The starting design is a nanobody set against the β-strands and neighbouring loops of large ribosomal subunit protein bL21 from Spirochaetota. Every structure and outcome here is a computed prediction, and none was measured.

Target: MYALVEILGKQYKAVEGQTIQVDLINKMEEGSSLEYATVLAVVDENSAKFGTPYIADAKVKVTYVGDKKGDKIRVFKYEKRKGYRRTQGHRQRYSLITIDQIIA

Starting nanobody: EVQLLESGGGEVQPGGSLRLSCAASGFTFDYLFMSWYRQAPGKQREWVSVIIWDGDTKYAESVKGRFTISRDNAKNTLYLQMSSLRAEDTAVYYCARWGREDGRFLGTSWGQGTLVTVKP

Backbone model:
């Protein structure tokens, strides 16, 4: 069984017991509990439910694990005044959440 | 505009086979969920099967092992291969698209249905 849950405008497959990487969630303490009622779909072995856009009374409960920085990437820049191009290092920040319970 | 057009319905004997097709237009074919539903006379529409963007498939218990959902991205077409048909499979079969694209909810779109009759 998994749920499709919307978090900060993006959708994720949520399976109980998994830790997933999502876009950065600001102002969270490690171990904090979160609930998302933005459940778009629930898919089981023998059933599928789809929201319009959300499934009524469905929730995904999660635990905020912490933040992390992604892998270093080169950010390509084009500098207009001379046609100059250069790269600079950048690390996107993400949050880790553990899927505690899918209530469908 | 989103359009779904079912075909392949007809009359069969118990134990027979049919292949339903759903020609789709007006959207990117690789949306999250493509489904088949059916509605028998006097009953509510019920879910039959789904195929999702990664190729995973799920089936209602009543059809598992007898029906196979598939899709052909090049033809923008969803299929339902039905075998070992029973009288209780008699229904109008509907193709449905449910999905989001780039975070936008696109809603549920339905076809017109195709009738499958399994003679008792």
């Amino acid at each position: 069984m998994y749920a499709l849950v919307e978090i900060l405008g993006k959708q994720y497959k949520a399976v109980e017991g998994q830790t997933i990487q999502v876009d950065l969630i600001n102002k969270m303490e490690e171990g904090s509990s979160l609930e998302y009622a933005t459940v778009l779909a629930v898919v089981d072995e023998n059933s599928a439910k789809f929201g319009t856009p959300y499934i009524a009374d469905a929730k995904v409960k999660v635990t905020y694990v912490g933040d992390k920085k992604g892998d270093k990437i080169r950010v390509f820049k084009y500098e207009k005044r001379k046609g100059y191009r250069r790269t600079q290092g950048h690390r996107q920040r993400y949050s880790l959440i553990t899927i505690d319970q899918i209530i469908a | 505009e989103v359009q779904l057009l079912e075909s392949g319905g007809g009359e069969v004997q118990p134990g027979g086979s049919l292949r339903l097709s759903c020609a789709a237009s007006g959207f990117t074919f690789d949306y999250l969920f493509m489904s088949w539903y059916r509605q028998a006379p006097g009953k509510q529409r019920e879910w039959v099967s789904v195929i999702i963007w990664d190729g995973d498939t799920k089936y209602a218990e009543s059809v598992k092992g007898r029906f196979t959902i598939s899709r052909d991205n090049a033809k923008n077409t969803l299929y339902l291969q039905m075998s070992s048909l029973r009288a209780e499979d008699t229904a109008v079969y509907y193709c449905a698209r449910w999905g989001r694209e780039d975070g936008r909810f696109l809603g549920t779109s339905w076809g017109q249905g195709t009738l499958v009759t399994v003679k008792p």

Numbering runs sequentially along each chain, without an antibody scheme. Binder F33, W53 and W98 share a hydrophobic patch that includes target L4, L40, A41 and F50. Around it lie salt bridges from binder D54 to target K13, binder K58 and K64 to target E45, and binder R100 to target E6. This nanobody is the first working design.

With D54Q, the variant is expected to be a weaker binder. In CDR2, D54 pairs its negative charge with target K13. Glutamine is neutral, and the variant has no reliable placement on the target, which suggests that the charge helps position the loop. D54 stays.

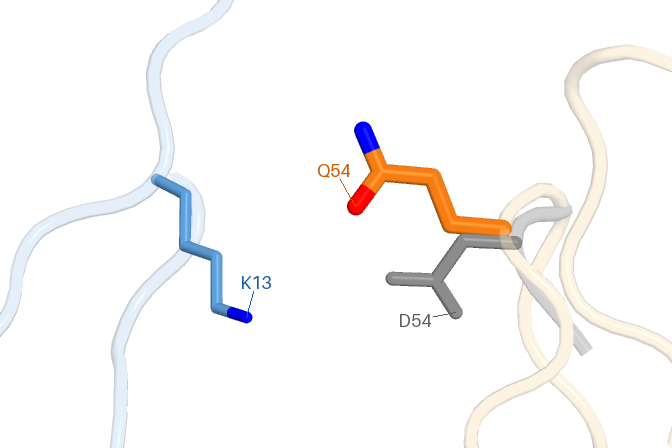
D54Q beside target K13, with the old side chain gray, the new one orange and the target blue. The close-ups each come from a single predicted structure, whose polar contacts are dashed; the text counts only contacts that most of the models share.

The CDR3 pair R100I/F105P comes out ahead in the prediction. I100 gives up the salt bridge to target E6 but lies against E6, G9, K10, Q11 and L40, with a backbone hydrogen bond to Q11. Position 105 shifts from target T52 and P53 to P53 and Y54. A closer fit may outweigh the lost charge, though neither change can be credited alone. Both enter the working design.

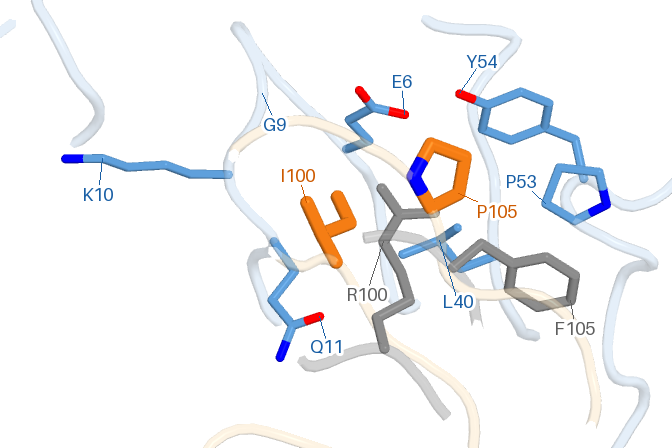
R100I/F105P among target E6, Q11, L40, P53 and Y54.

By the model, I100D is far less likely to bind. The isoleucine rests on target L40 and E6, whereas aspartate yields no dependable complex. A carboxylate probably suits neither the nonpolar leucine nor the like-charged glutamate, and I100 is kept.

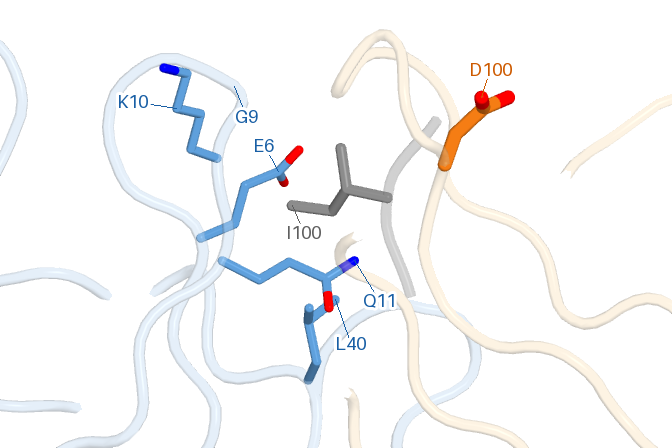
I100D with target E6, G9, K10, Q11 and L40.

G99L falls behind in the prediction and is dropped. This CDR3 glycine only grazes target Q11, and leucine finds no lasting contact. Binder W98 gains some packing, but binder Y31 loses its backbone hydrogen bond to target Q11 and binder I100 leaves target G9. The added bulk may displace its neighbours.

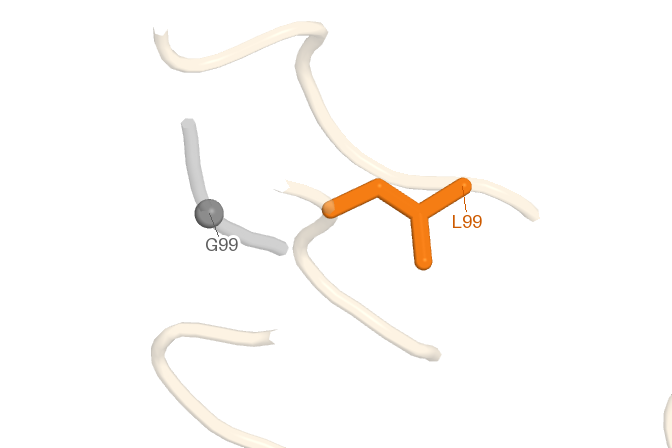
G99L, with the earlier binder overlaid on the new pose.

I52Y/D56V is expected to be a much weaker binder. In the working design's CDR2, I52 nestles against target Y2, L4 and K13, while D56 hydrogen-bonds to that tyrosine and pairs with that lysine. The variant cannot be placed with confidence. Tyrosine may crowd the site, and valine can make neither polar interaction, so either could be responsible. Neither is kept.

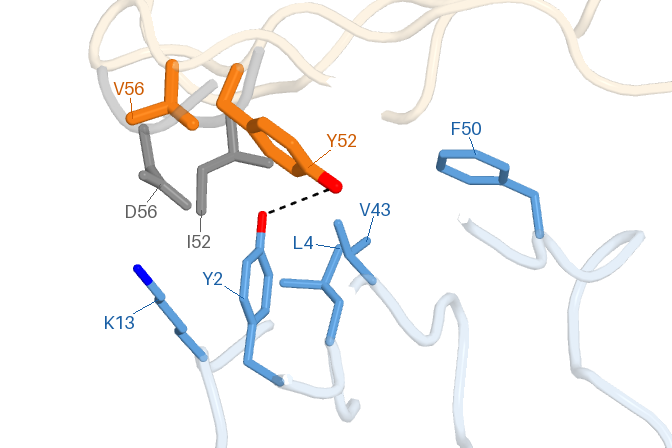
I52Y/D56V near target Y2, L4 and K13.

On its own, D56T comes out far behind in the prediction. Threonine has a hydroxyl but lacks the charge that aspartate offers target K13, and no convincing pose emerges. The carboxylate, serving both target Y2 and K13, looks like an anchor, and it stays.

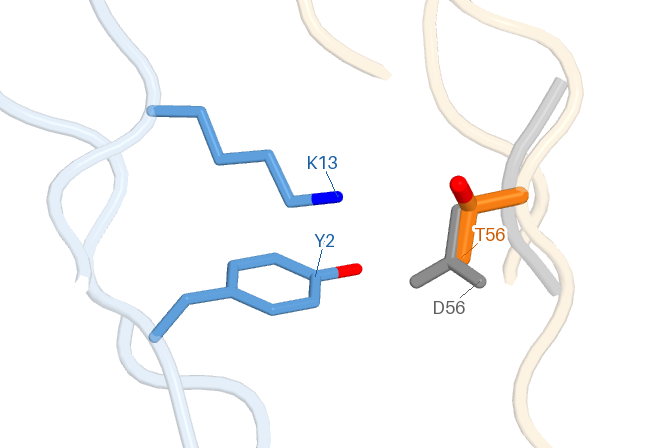
D56T overlaid on the earlier design's pose, beside target Y2 and K13.

W53Y makes the nanobody less likely to bind, by the model. The CDR2 tryptophan spans target L4, Q11 and Y12, whereas tyrosine holds no steady contact, and the adjacent binder I52 loses target Y2 and K13. The larger ring seems necessary to cover this surface, so W53 remains.

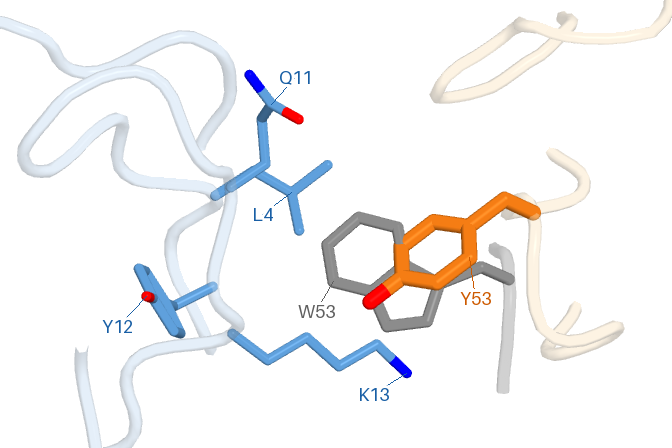
W53Y with target L4, Q11, Y12 and K13.

The same exchange in CDR3, W98Y, is expected to give a stronger binder. Tyrosine still leans on target F50 but loses the hydrogen bond to the backbone of target G51. These contacts do not explain the gain. Y98 joins the working design.

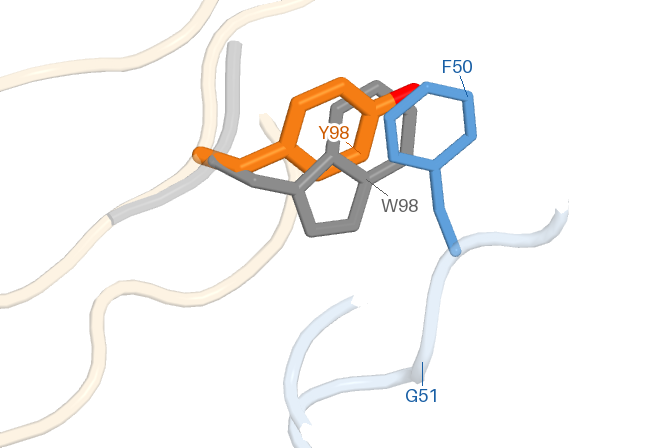
W98Y next to target F50 and G51.

The prediction puts D56Q/P105I far behind. The changes remove the aspartate bonded to target Y2 and the proline lying on target P53 and Y54, leaving no trustworthy pose. Given D56T, losing the aspartate could be enough, so this says little about isoleucine at 105. Both changes are discarded.

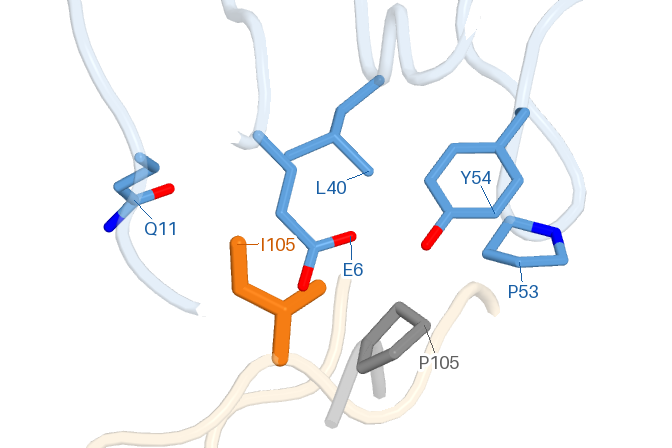
P105I among target E6, L40, P53 and Y54.

I52W/K58F is much less likely to bind, according to the model. Both new CDR2 rings reach the target: W52 keeps the isoleucine's partners and adds target V43, while F58 meets target Y2, V43 and D44. However, the salt bridge from binder K58 to target E45 is gone. That loss, or crowding by the rings, may cost more than the new packing repays. The working design is unchanged.

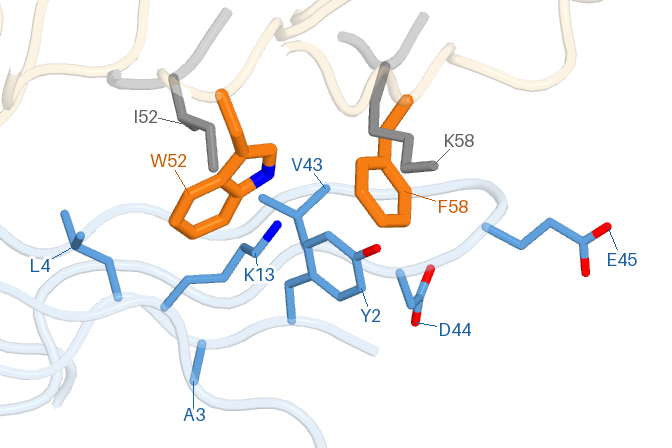
I52W/K58F with target Y2, L4, K13, V43, D44 and E45.

T108P moves ahead in the prediction and is carried forward. The CDR3 threonine merely brushes target G51 and T52, while proline settles against T52. Proline also restricts the backbone, which may hold the loop in a useful shape.

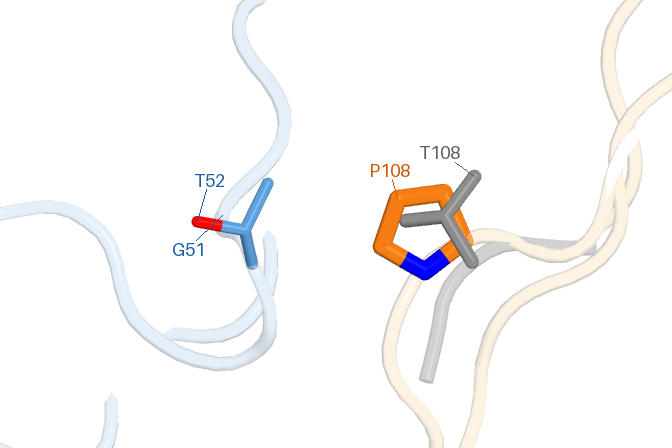
T108P beside target G51 and T52.

A much weaker binder is expected from I52K. Isoleucine sits among target Y2, L4 and K13, and with lysine the model finds no reliable arrangement. A positive charge is probably unwelcome in a largely nonpolar site beside another lysine. I52 stays.

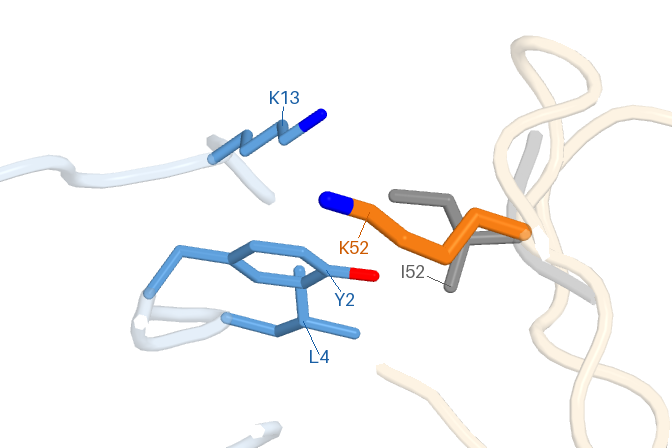
I52K overlaid on the earlier design's pose, with target Y2, L4 and K13.

P105G trails far behind in the prediction. Glycine makes a backbone hydrogen bond to target Y54 but forfeits the proline's packing on target P53 and Y54. The site appears to need a side chain to fill it, and glycine may also loosen CDR3. The proline is retained.

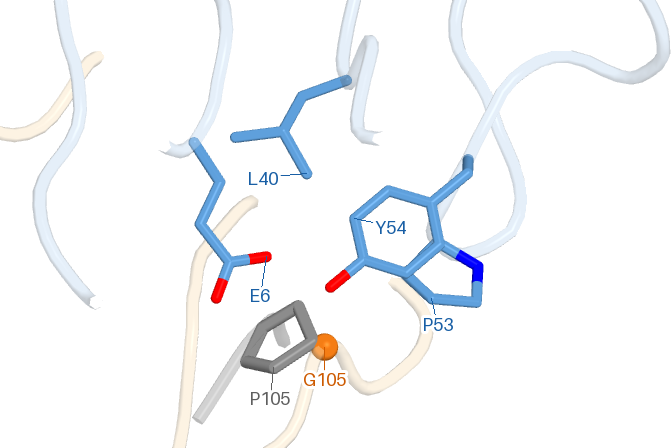
P105G near target E6, L40, P53 and Y54.

I52V/P105M comes out about level with the working design in the prediction. The smaller V52 keeps target Y2 and L4 but loses K13, while M105 keeps target P53 and Y54 and extends to E6 and L40. Elsewhere, binder K58 loses its salt bridge. The changes may each be tolerated or may offset one another, and neither is adopted.

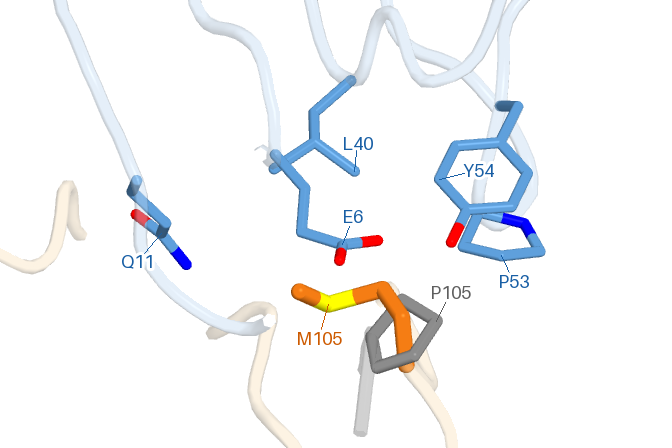
P105M with target E6, Q11, L40, P53 and Y54.

With F33Q/G99A, the model makes binding far less likely. In CDR1, F33 covers target L4, L40, A41 and F50, whereas binder G99 hardly reaches the target. The variant has no well-defined pose. Putting a polar amide on the hydrophobic patch is a plausible cause, though alanine may contribute, since G99L also did poorly. Both are set aside.

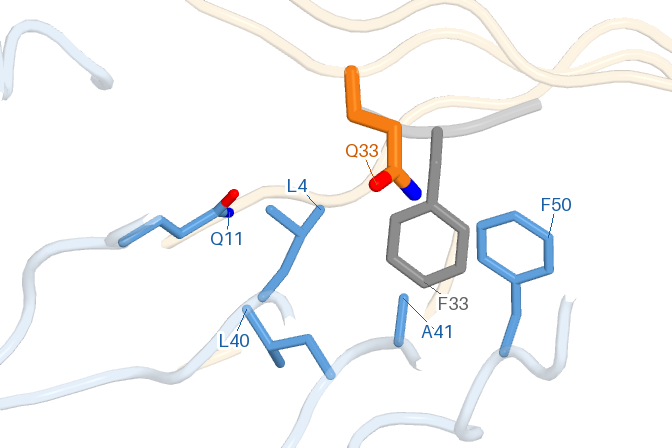
F33Q facing target L4, L40, A41 and F50.

Y98L is expected to bind more weakly and is not kept. Leucine touches target F50 just as tyrosine does, so the contacts give no clear reason. An aromatic ring may simply fit against that phenylalanine better.

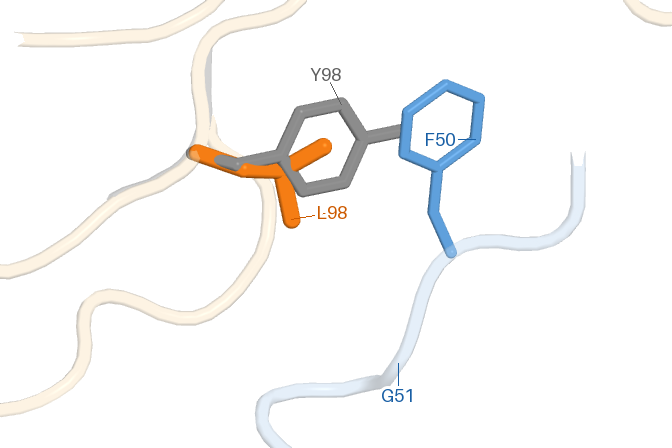
Y98L beside target F50 and G51.

M34Q/Y98W comes out ahead in the prediction and becomes the working design. The restored tryptophan lies on target F50, regains its hydrogen bond to the G51 backbone and now also reaches target P53. Position 34, in CDR1, has no lasting target contact before or after. Since tyrosine did better earlier, the gain could reflect an indirect effect of Q34 or a loop altered by P108, but no variant separates these.

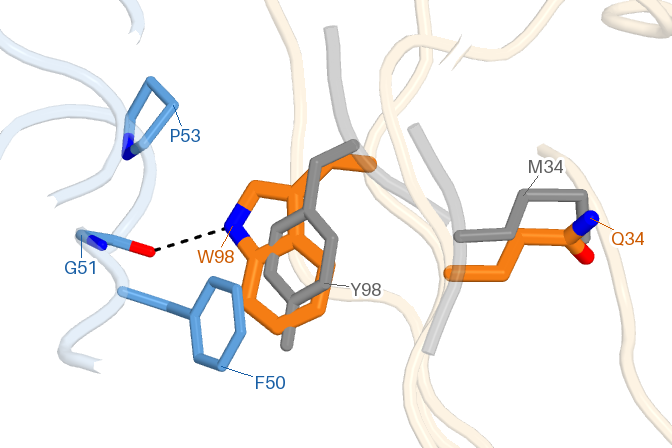
M34Q/Y98W with target F50, G51 and P53.

D54T/D56E is less likely to bind, by the model, and is rejected. T54 loses the salt bridge to target K13. E56 still pairs with that lysine but no longer hydrogen-bonds to target Y2. Keeping some negative charge apparently does not replace both aspartates, although the cost cannot be assigned to one change.

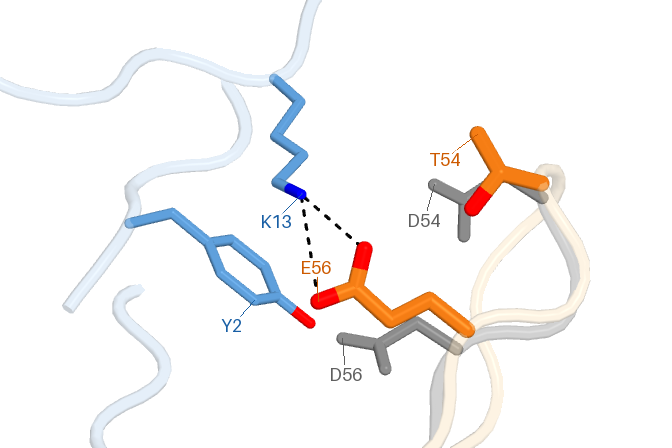
D54T/D56E next to target Y2 and K13.

The best design overall carries M34Q/R100I/F105P/T108P, with position 98 back at its original tryptophan. It is expected to be a much stronger binder than the starting nanobody, and its interface is modelled with confidence.

Final nanobody: EVQLLESGGGEVQPGGSLRLSCAASGFTFDYLFQSWYRQAPGKQREWVSVIIWDGDTKYAESVKGRFTISRDNAKNTLYLQMSSLRAEDTAVYYCARWGIEDGRPLGPSWGQGTLVTVKP

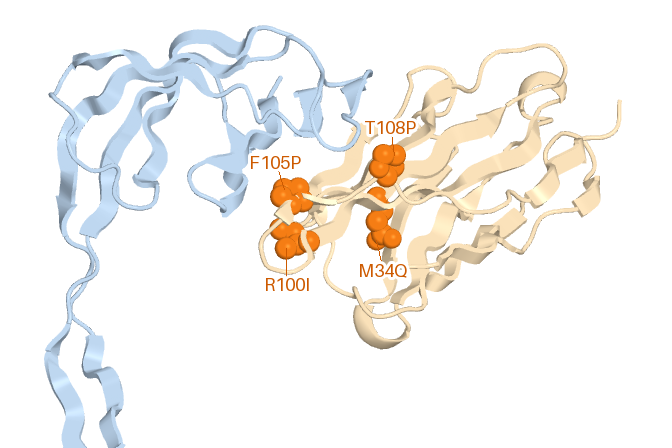
The whole final complex, with the target pale blue, the binder pale orange and side chains that differ from the start as orange spheres.

The predictions favor a binder that covers the target's hydrophobic patch with aromatic side chains: F33 in the middle, tryptophan at 53, and tryptophan or tyrosine at 98. Binder position 52 does best with a compact aliphatic residue. At the edge, the preferred arrangement has aspartates at 54 and 56 facing target K13, with D56 also bonding to target Y2, and retains lysines at 58 and 64 opposite target E45. In CDR3, the favored combination is isoleucine at 100 with prolines at 105 and 108, though methionine may also serve at 105.

The predictions disfavor removing either aspartate, putting lysine at 52 or aspartate at 100, adding bulk at 99, and stripping the side chain from 105. Large rings at 52 and a polar residue at 33 also look risky, although they were tried only alongside other changes.